Engineer: The target is a galactoside O-acetyltransferase-like protein from Bacteroidota.

Target sequence: MNTYKLYLISFLLPLIPETRGFSLKRKLYAFAGVILGENVRICSSVKIRGHGIVQIGDNTWIGHNVQIISSSKVVIGKNVDIAPSVYIGTGTHKIDVNGDRAAGEGYSAEVLIDKGTWICTGALILPGTIIKEMCVVAAGAVTSTTFEAFSLIGGVPAKLIKSLKS

Starting minibinder sequence: SDDEDLMRLSEEELEAFIARLEEAKAIVRKAKAKTGSKELKKIFEEFIAFPSEVAEELRAILARKRQ

Modelled complex:
């Protein structure tokens, strides 16, 4: 993604109604270097930032006030539903208690949210999270690890709650 | 469709957005004229060309709504 183009479109997006004009919002984000599938719906209040890769698959919904911050790679599959106020980020720091700041050397870890997954309101999808297909991430969950397909995932830190396979 | 999606915007919303695009282009044209950098000039050319293409599309949508 191009950070100057992302800055430019940040002044245009608020003029588009929150849940209308999705094709116009796709054109704006594609201009900034976001890789978008068909019929992706992004609410106007969504913030996509960083110089990394963001890829969003077909028919995916990105809800109100979602933040996606990529300094490496965020891949969101097709038919994903991302509820309001979800955070998705690749950047963090090593803990360093020997310096002037606990936030030590910065690093990035990729995030994958695979097809059909539902990320519920207020979840925090932290660096290195891999959510395989057809999962449900409960509201307010804090993920940082790999979760197998067809899982109900929840809590802080997030854990497998149960398999969703019948 | 993309056209059906754009048709759901009101004429007032479309006109406000086109006006904002023209304002952004004017700012970028001034910045382009001031820089000596070939790399920045190329970036600014994209920042003029893209809003122009979008504005043309939205004006076509406006014309269809007014029929």
């Amino acid at each position: 993604m191009n950070t100057y183009k992302l800055y430019l479109i940040s002044f245009l997006l608020p003029l588009i109604p929150e849940t209308r004009g999705f094709s116009l919002k796709r054109k704006l984000y594609a201009f900034a270097g976001v890789i978008l599938g068909e019929n992706v719906r992004i609410c106007s209040s969504v913030k996509i930032r960083g110089h990394g890769i963001v890829q969003i698959g077909d028919n995916t919904w990105i809800g109100h006030n979602v933040q996606i911050i990529s300094s490496s790679k965020v891949v969101i599959g097709k038919n994903v539903d991302i509820a309001p106020s979800v955070y998705i980020g690749t950047g963090t720091h090593k803990i360093d208690v020997n310096g002037d700041r606990a936030a030590g050397e910065g690093y990035s870890a990729e995030v994958l949210i695979d097809k059909g997954t539902w990320i519920c309101t207020g979840a925090l999808i932290l660096p290195g999270t891999i959510i395989k297909e057809m999962c449900v991430v409960a509201a307010g969950a804090v993920t940082s690890t790999t979760f197998e397909a067809f899982s109900l995932i929840g809590g802080v830190p997030a854990k497998l709650i149960k398999s969703l396979k019948s | 469709s993309d056209d059906e999606d754009l048709m759901r915007l009101s004429e007032e919303e479309l006109e406000a957005f086109i006006a904002r695009l023209e304002e952004a282009k004017a700012i970028v044209r001034k910045a382009k004229a001031k820089t000596g950098s070939k790399e920045l000039k190329k970036i600014f050319e994209e920042f003029i060309a893209f809003p122009s293409e979008v504005a043309e599309e939205l004006r076509a949508i406006l014309a269809r709504k007014r029929q």

Analyst: All structures and binding effects here are computed predictions, not experimental measurements.

Engineer: What do D5V, L9H and E13V do to the starting binder?

Analyst: Predicted binding is far weaker. In the parent, binder Asp5 in helix 1 hydrogen-bonds to target Ser23 and the backbone of Phe22 and Ser23. The binder's loop residue Leu9 rests against target Pro17, Arg20 and Gly21, and its Glu13 forms a salt bridge with target Arg20. The variant has no reliable pose, so its contacts cannot show which change matters.

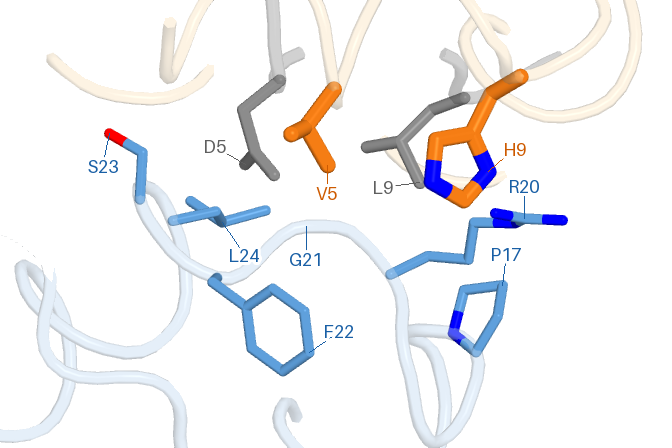
D5V and L9H near target Pro17, Arg20, Gly21 and Ser23, with old side chains gray, new ones orange and target residues blue. These views use one predicted model apiece and draw its polar contacts as dashes; the text counts only contacts that most of the models share.

Engineer: What about S10L in the loop, with E13D in helix 2?

Analyst: This variant ranks far lower. Binder Ser10 only grazes target Arg20 in the parent, while binder Glu13 pairs with that arginine and touches target Pro17. A shorter acid or a bulkier loop residue might fit poorly, but the new pose is too uncertain to tell.

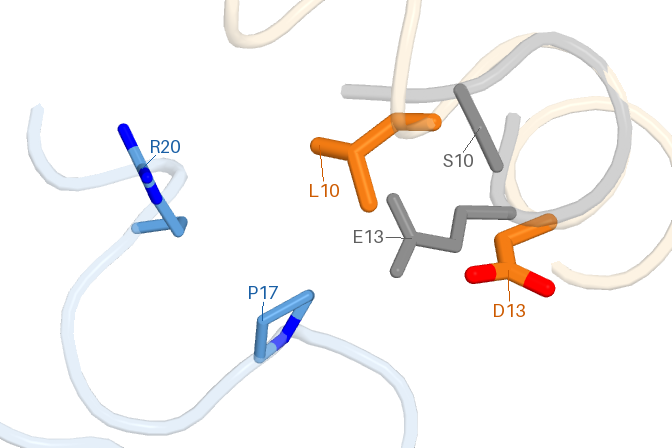
E13D and S10L beside target Pro17 and Arg20.

Engineer: How do R20M and E46S fare?

Analyst: Predicted binding is reduced. Methionine at binder position 20 keeps the arginine's packing against target Leu12 and Leu15. In helix 3, binder Glu46 has a salt bridge to target Lys5 and lies against Phe31, whereas serine scarcely reaches either. That loss is a plausible cause, though it is not isolated.

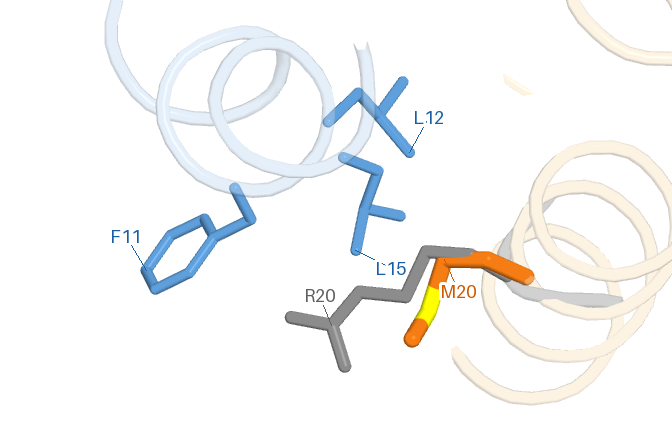
R20M with target Phe11, Leu12 and Leu15.

Engineer: Suppose two acids in helix 1 get longer, with D2E and D5E.

Analyst: Predicted binding is much weaker. Binder Glu2 switches its salt bridge from target Arg26 to Lys27. Binder Glu5 picks up Arg26 and still bonds to the backbone of target Ser23, but loses the aspartate's other hydrogen bonds and its contact with target Gly21. Since charge is conserved, side-chain length seems to matter here.

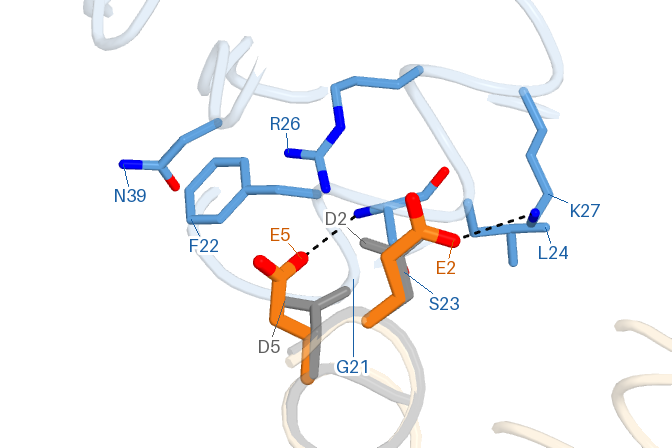
D5E and D2E around target Gly21, Phe22, Ser23, Arg26 and Lys27.

Engineer: And F17M with E57D?

Analyst: The pair ranks lower. Binder Phe17 in helix 2 spans target Leu12, Leu15, Ile16, Leu24 and Leu28, of which methionine reaches only Leu15 and Ile16. Binder Asp57 keeps the salt bridge to target Lys27, and binder Glu53 adds another, so thinner hydrophobic packing may be the cost.

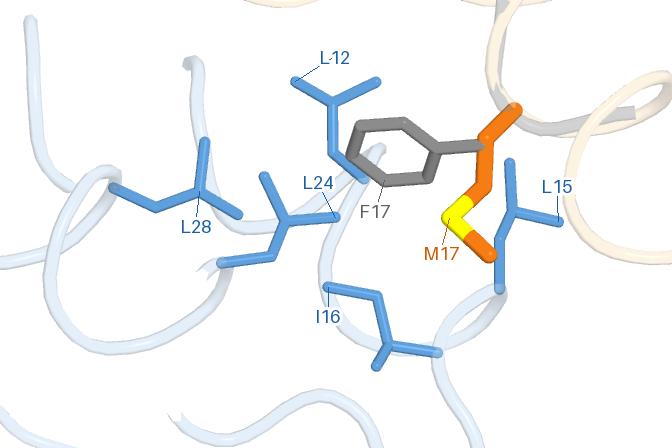
F17M among target Leu12, Leu15, Ile16, Leu24 and Leu28.

Engineer: What happens with R20L and F50Y?

Analyst: Predicted binding is greatly reduced. Binder Leu20 holds target Leu15 but loses Leu12. In helix 3, binder Phe50 sits against target Lys27, Leu28 and Phe31; tyrosine gains a hydrogen bond to the Lys27 backbone but gives up Leu28. Binder Phe17 also loses target Leu12, and the new bond apparently cannot offset the missing packing.

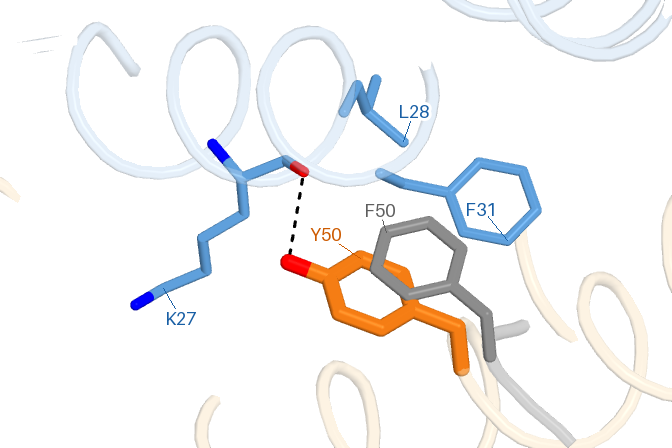
F50Y next to target Lys27, Leu28 and Phe31.

Engineer: How about R8Q and A24L?

Analyst: Predicted binding is improved, and this variant becomes the parent. Binder Gln8 keeps the hydrogen bond to target Arg20, which comes from the binder's backbone. Binder Ala24 in helix 2 hardly reaches target Leu8, whereas leucine settles against target Leu12. A larger nonpolar side chain plausibly suits this leucine-rich surface, although R8Q may contribute too.

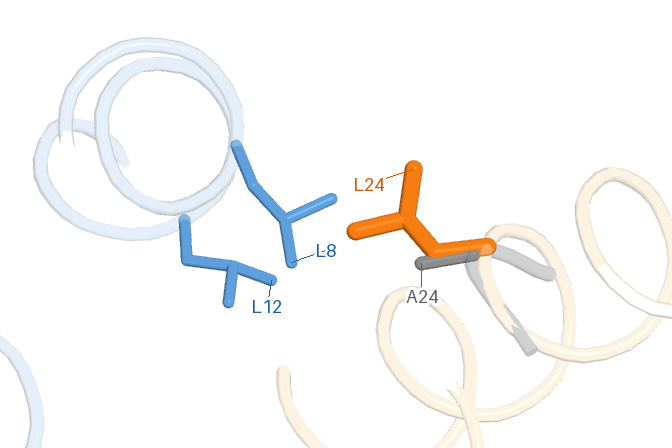
A24L with target Leu8 and Leu12.

Engineer: On that parent, what do E13S and R20Q give?

Analyst: Weaker predicted binding. Binder Ser13 loses both the salt bridge to target Arg20 and the contact with Pro17, and binder Gln8 loses its backbone bond to that arginine. Binder Gln20 still lies along target Leu12 and Leu15. The visible losses are at the target's loop, but either change could be responsible.

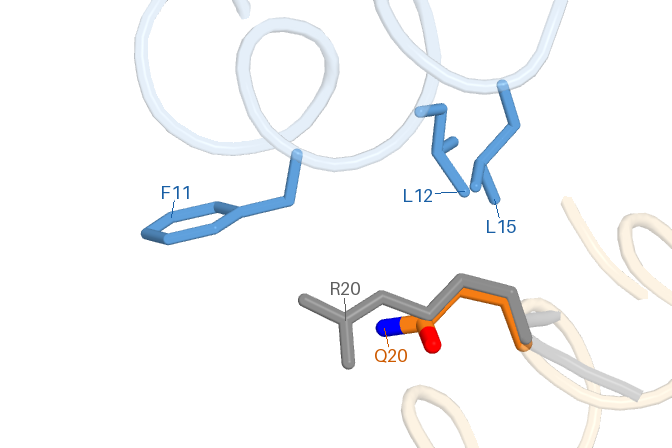
R20Q beside target Phe11, Leu12 and Leu15.

Engineer: What about L9G and L21F?

Analyst: They rank far below the parent. Binder Phe21 keeps the leucine's contact with target Leu12 and adds Leu28. Binder Gly9, however, leaves target Pro17 and Gly21 and only brushes Arg20, while binder Asp5 loses its bonds to the target backbone. Leu9 may help seat helix 1, which a flexible glycine would do poorly.

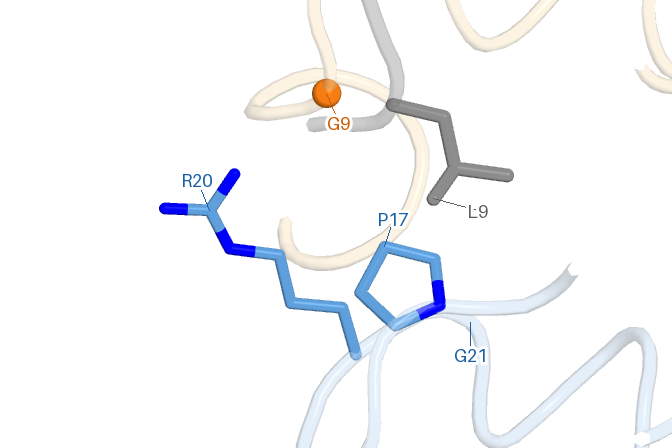
L9G near target Pro17, Arg20 and Gly21.

Engineer: And leucine at two positions, D5L and E13L?

Analyst: Predicted binding is sharply reduced. Leucine side chains can supply neither the hydrogen bonds of binder Asp5 around target Ser23 nor the salt bridge of binder Glu13 to target Arg20. That explanation rests on chemistry alone, because the variant cannot be placed with confidence.

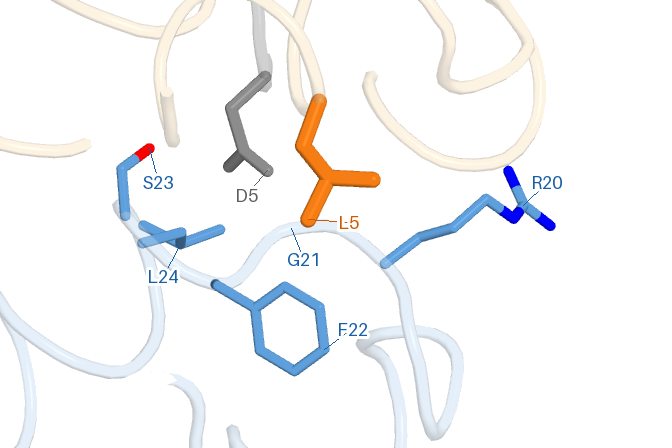
D5L laid onto the parent's pose, near target Gly21, Phe22 and Ser23.

Engineer: Where do D2L and E57N land?

Analyst: They rank lower than the parent. Binder Leu2 touches target Ser23, Leu24 and Lys27 but lacks the aspartate's salt bridge to Arg26. Binder Asn57 loses the bridge to target Lys27 and finds no lasting partner. The added packing does not seem to repay removing both acids from this positively charged patch.

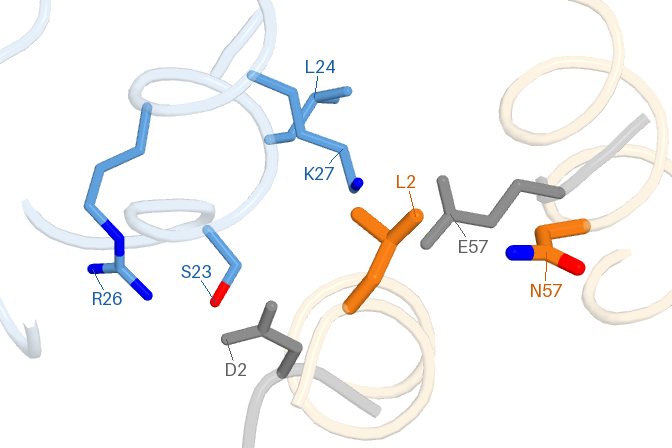
D2L and E57N with target Ser23, Leu24, Arg26 and Lys27.

Engineer: What do D2K and F50N do?

Analyst: Predicted binding is essentially unchanged, and the parent stays. Binder Lys2 loses the bridge to target Arg26 and sits near the like charge of Lys27, while binder Asn50 retains only target Phe31. Binder Leu40 and Ile43 gain packing against target Tyr4, which might compensate, but the contacts do not really explain this tolerance.

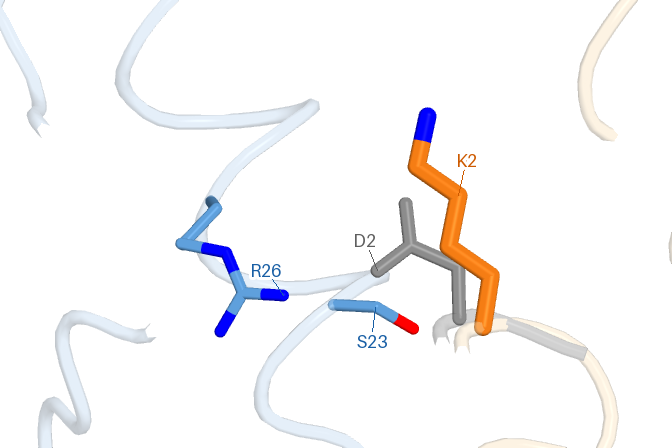
D2K beside target Ser23 and Arg26.

Engineer: How do D2G, D5N and L24S compare?

Analyst: The variant ranks much lower. Binder Gly2 and Asn5 make no persistent contact, so the aspartates' links to target Phe22, Ser23 and Arg26 disappear. Binder Ser24 only skims target Leu12. Asparagine is about the size of aspartate, hinting that charge matters at binder position 5, though the other changes cloud that reading.

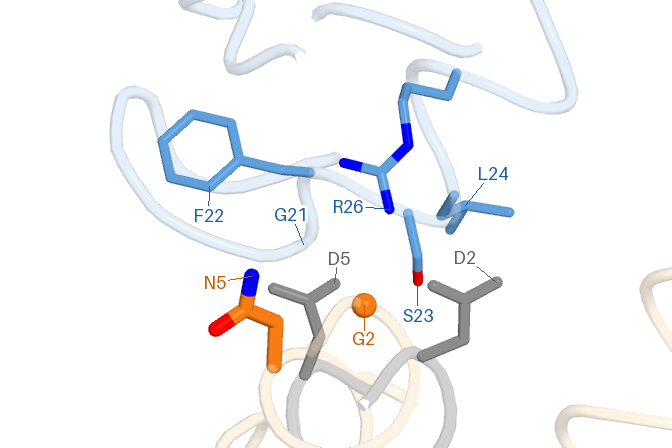
D5N and D2G around target Gly21, Phe22, Ser23 and Arg26.

Engineer: What about L6Y, E13Q and E46V?

Analyst: Predicted binding is weaker. Binder Tyr6 meets target Leu24 more fully than the leucine does. Binder Gln13 touches target Pro17 and binder Val46 touches target Phe31, but the glutamates' salt bridges to target Arg20 and Lys5 are gone. Those losses may together outweigh the added packing.

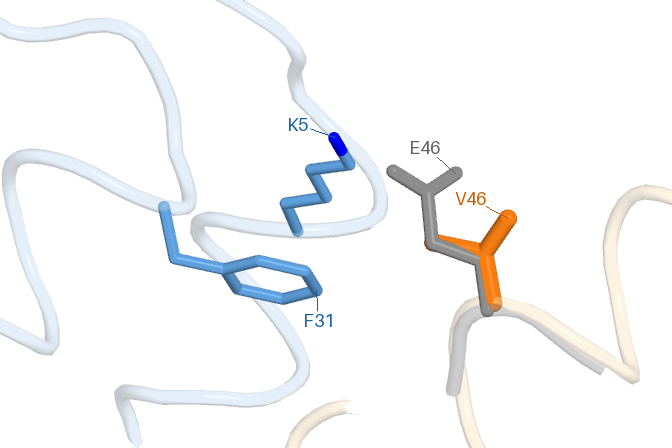
E46V near target Lys5 and Phe31.

Engineer: And F17I together with I43V?

Analyst: This ranks higher and is the new parent. Of the phenylalanine's partners, binder Ile17 keeps only target Leu15 and Leu24, and binder position 43 has no stable contact before or after. Elsewhere, binder Arg20 gains a hydrogen bond to the backbone of target Phe11, and binder Leu58 reaches target Leu24. Methionine at 17 also sheds contacts, yet its variant ranks lower, so coverage alone cannot explain both. The branched replacements may let the helices settle differently.

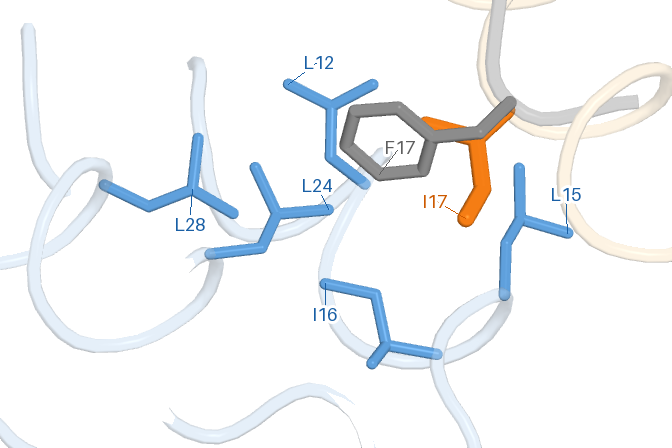
F17I among target Leu12, Leu15, Ile16, Leu24 and Leu28.

Engineer: What comes of E12G, R20M and E46D?

Analyst: Reduced predicted binding. Binder Met20 keeps the packing against target Phe11, Leu12 and Leu15 but loses the bond to the Phe11 backbone. Binder Asp46 preserves the bridge to target Lys5. Binder position 12 stays off the interface, although glycine could loosen helix 2. Either that or the missing hydrogen bond could account for the drop.

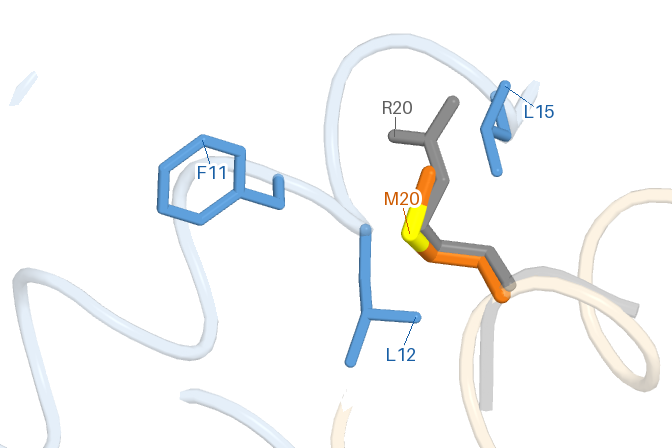
R20M alongside target Phe11, Leu12 and Leu15.

Engineer: How do F47Y and F50A in helix 3 fare?

Analyst: Predicted binding is far weaker. Binder Tyr47 keeps target Tyr4, Lys5 and Phe31 and adds Leu8, while binder Ala50 loses target Lys27 and Leu28, retaining Phe31. Asparagine at 50 loses the same partners with no net penalty in its variant, so the missing ring may not be the whole cause. The new hydroxyl at 47 might also suit this largely nonpolar patch poorly.

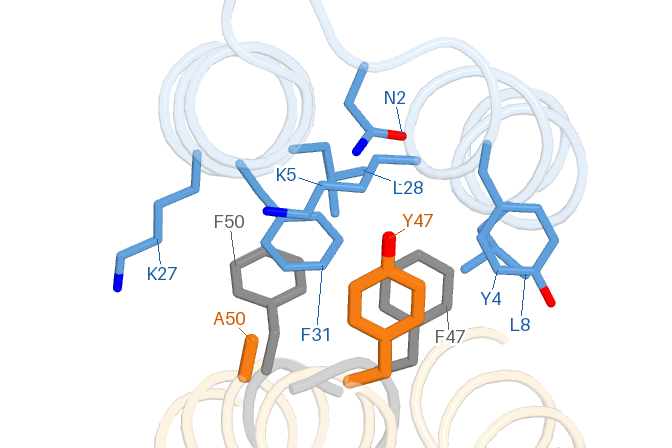
F47Y and F50A with target Tyr4, Lys5, Leu8, Lys27, Leu28 and Phe31.

Engineer: What about E13T, E46D and P51A?

Analyst: Predicted binding is stronger, and all three changes are kept. Binder Thr13 stays against target Pro17 without the salt bridge to Arg20, so that bridge appears dispensable. Binder Asp46 retains target Phe31 and the bridge to Lys5, and now packs against that lysine too. Binder position 51 has no steady contact either way, but replacing proline may regularize helix 3, where binder Leu40 and Val43 now reach target Tyr4. E46D also occurs in a lower-ranking variant, and no single change can take the credit.

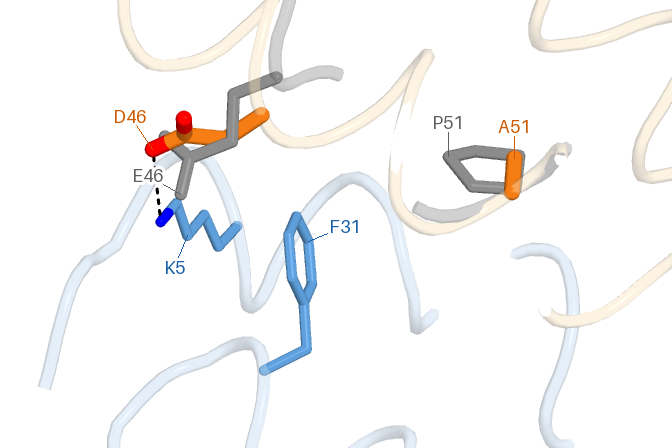
E46D and P51A with target Lys5 and Phe31.

Engineer: Which design is best overall?

Analyst: That variant, which carries R8Q, E13T, F17I, A24L, I43V, E46D and P51A. It ranks far higher than the start, and its interface is predicted with confidence.

Final sequence: SDDEDLMQLSEETLEAIIARLEELKAIVRKAKAKTGSKELKKVFEDFIAFASEVAEELRAILARKRQ

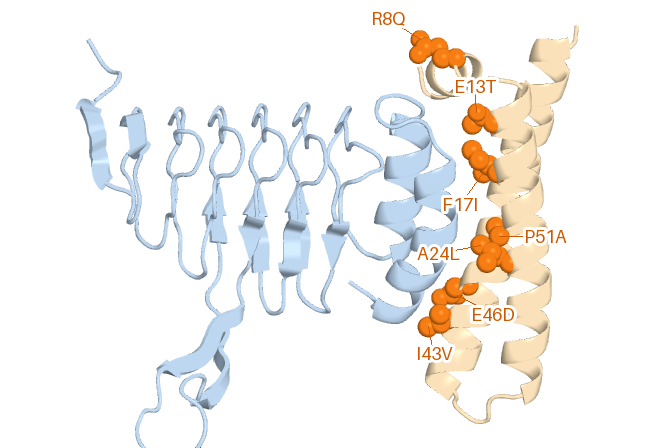
The whole final complex, with the target pale blue, the binder pale orange and side chains that differ from the start as orange spheres.

Engineer: So what does this target want from a binder?

Analyst: Changes always come in groups here, so each position's role is an inference. Around the target's Pro17 to Ser23 stretch, the predictions favor binder Asp5, a short acid that accepts backbone hydrogen bonds, supported by nonpolar Leu9. Every variant replacing either ranks far lower. Threonine suffices at binder position 13.

Across the target's hydrophobic face, notably Leu12 and Leu15, they favor aliphatic binder residues Ile17, Leu21 and Leu24, plus binder Arg20, which both packs and donates a hydrogen bond. They also favor a proline-free helix 3 that presents Phe47 and Phe50 to target Phe31, and Leu40 and Val43 to target Tyr4. Binder acids at 46, 57 and 2 pair with target Lys5, Lys27 and Arg26, respectively, although binder Asp2 and Phe50 are replaceable together in one variant.

The predictions argue against lengthening or neutralizing binder Asp5, putting glycine at 9, replacing Arg20, removing the acid at 46, or combining tyrosine at 47 with alanine at 50.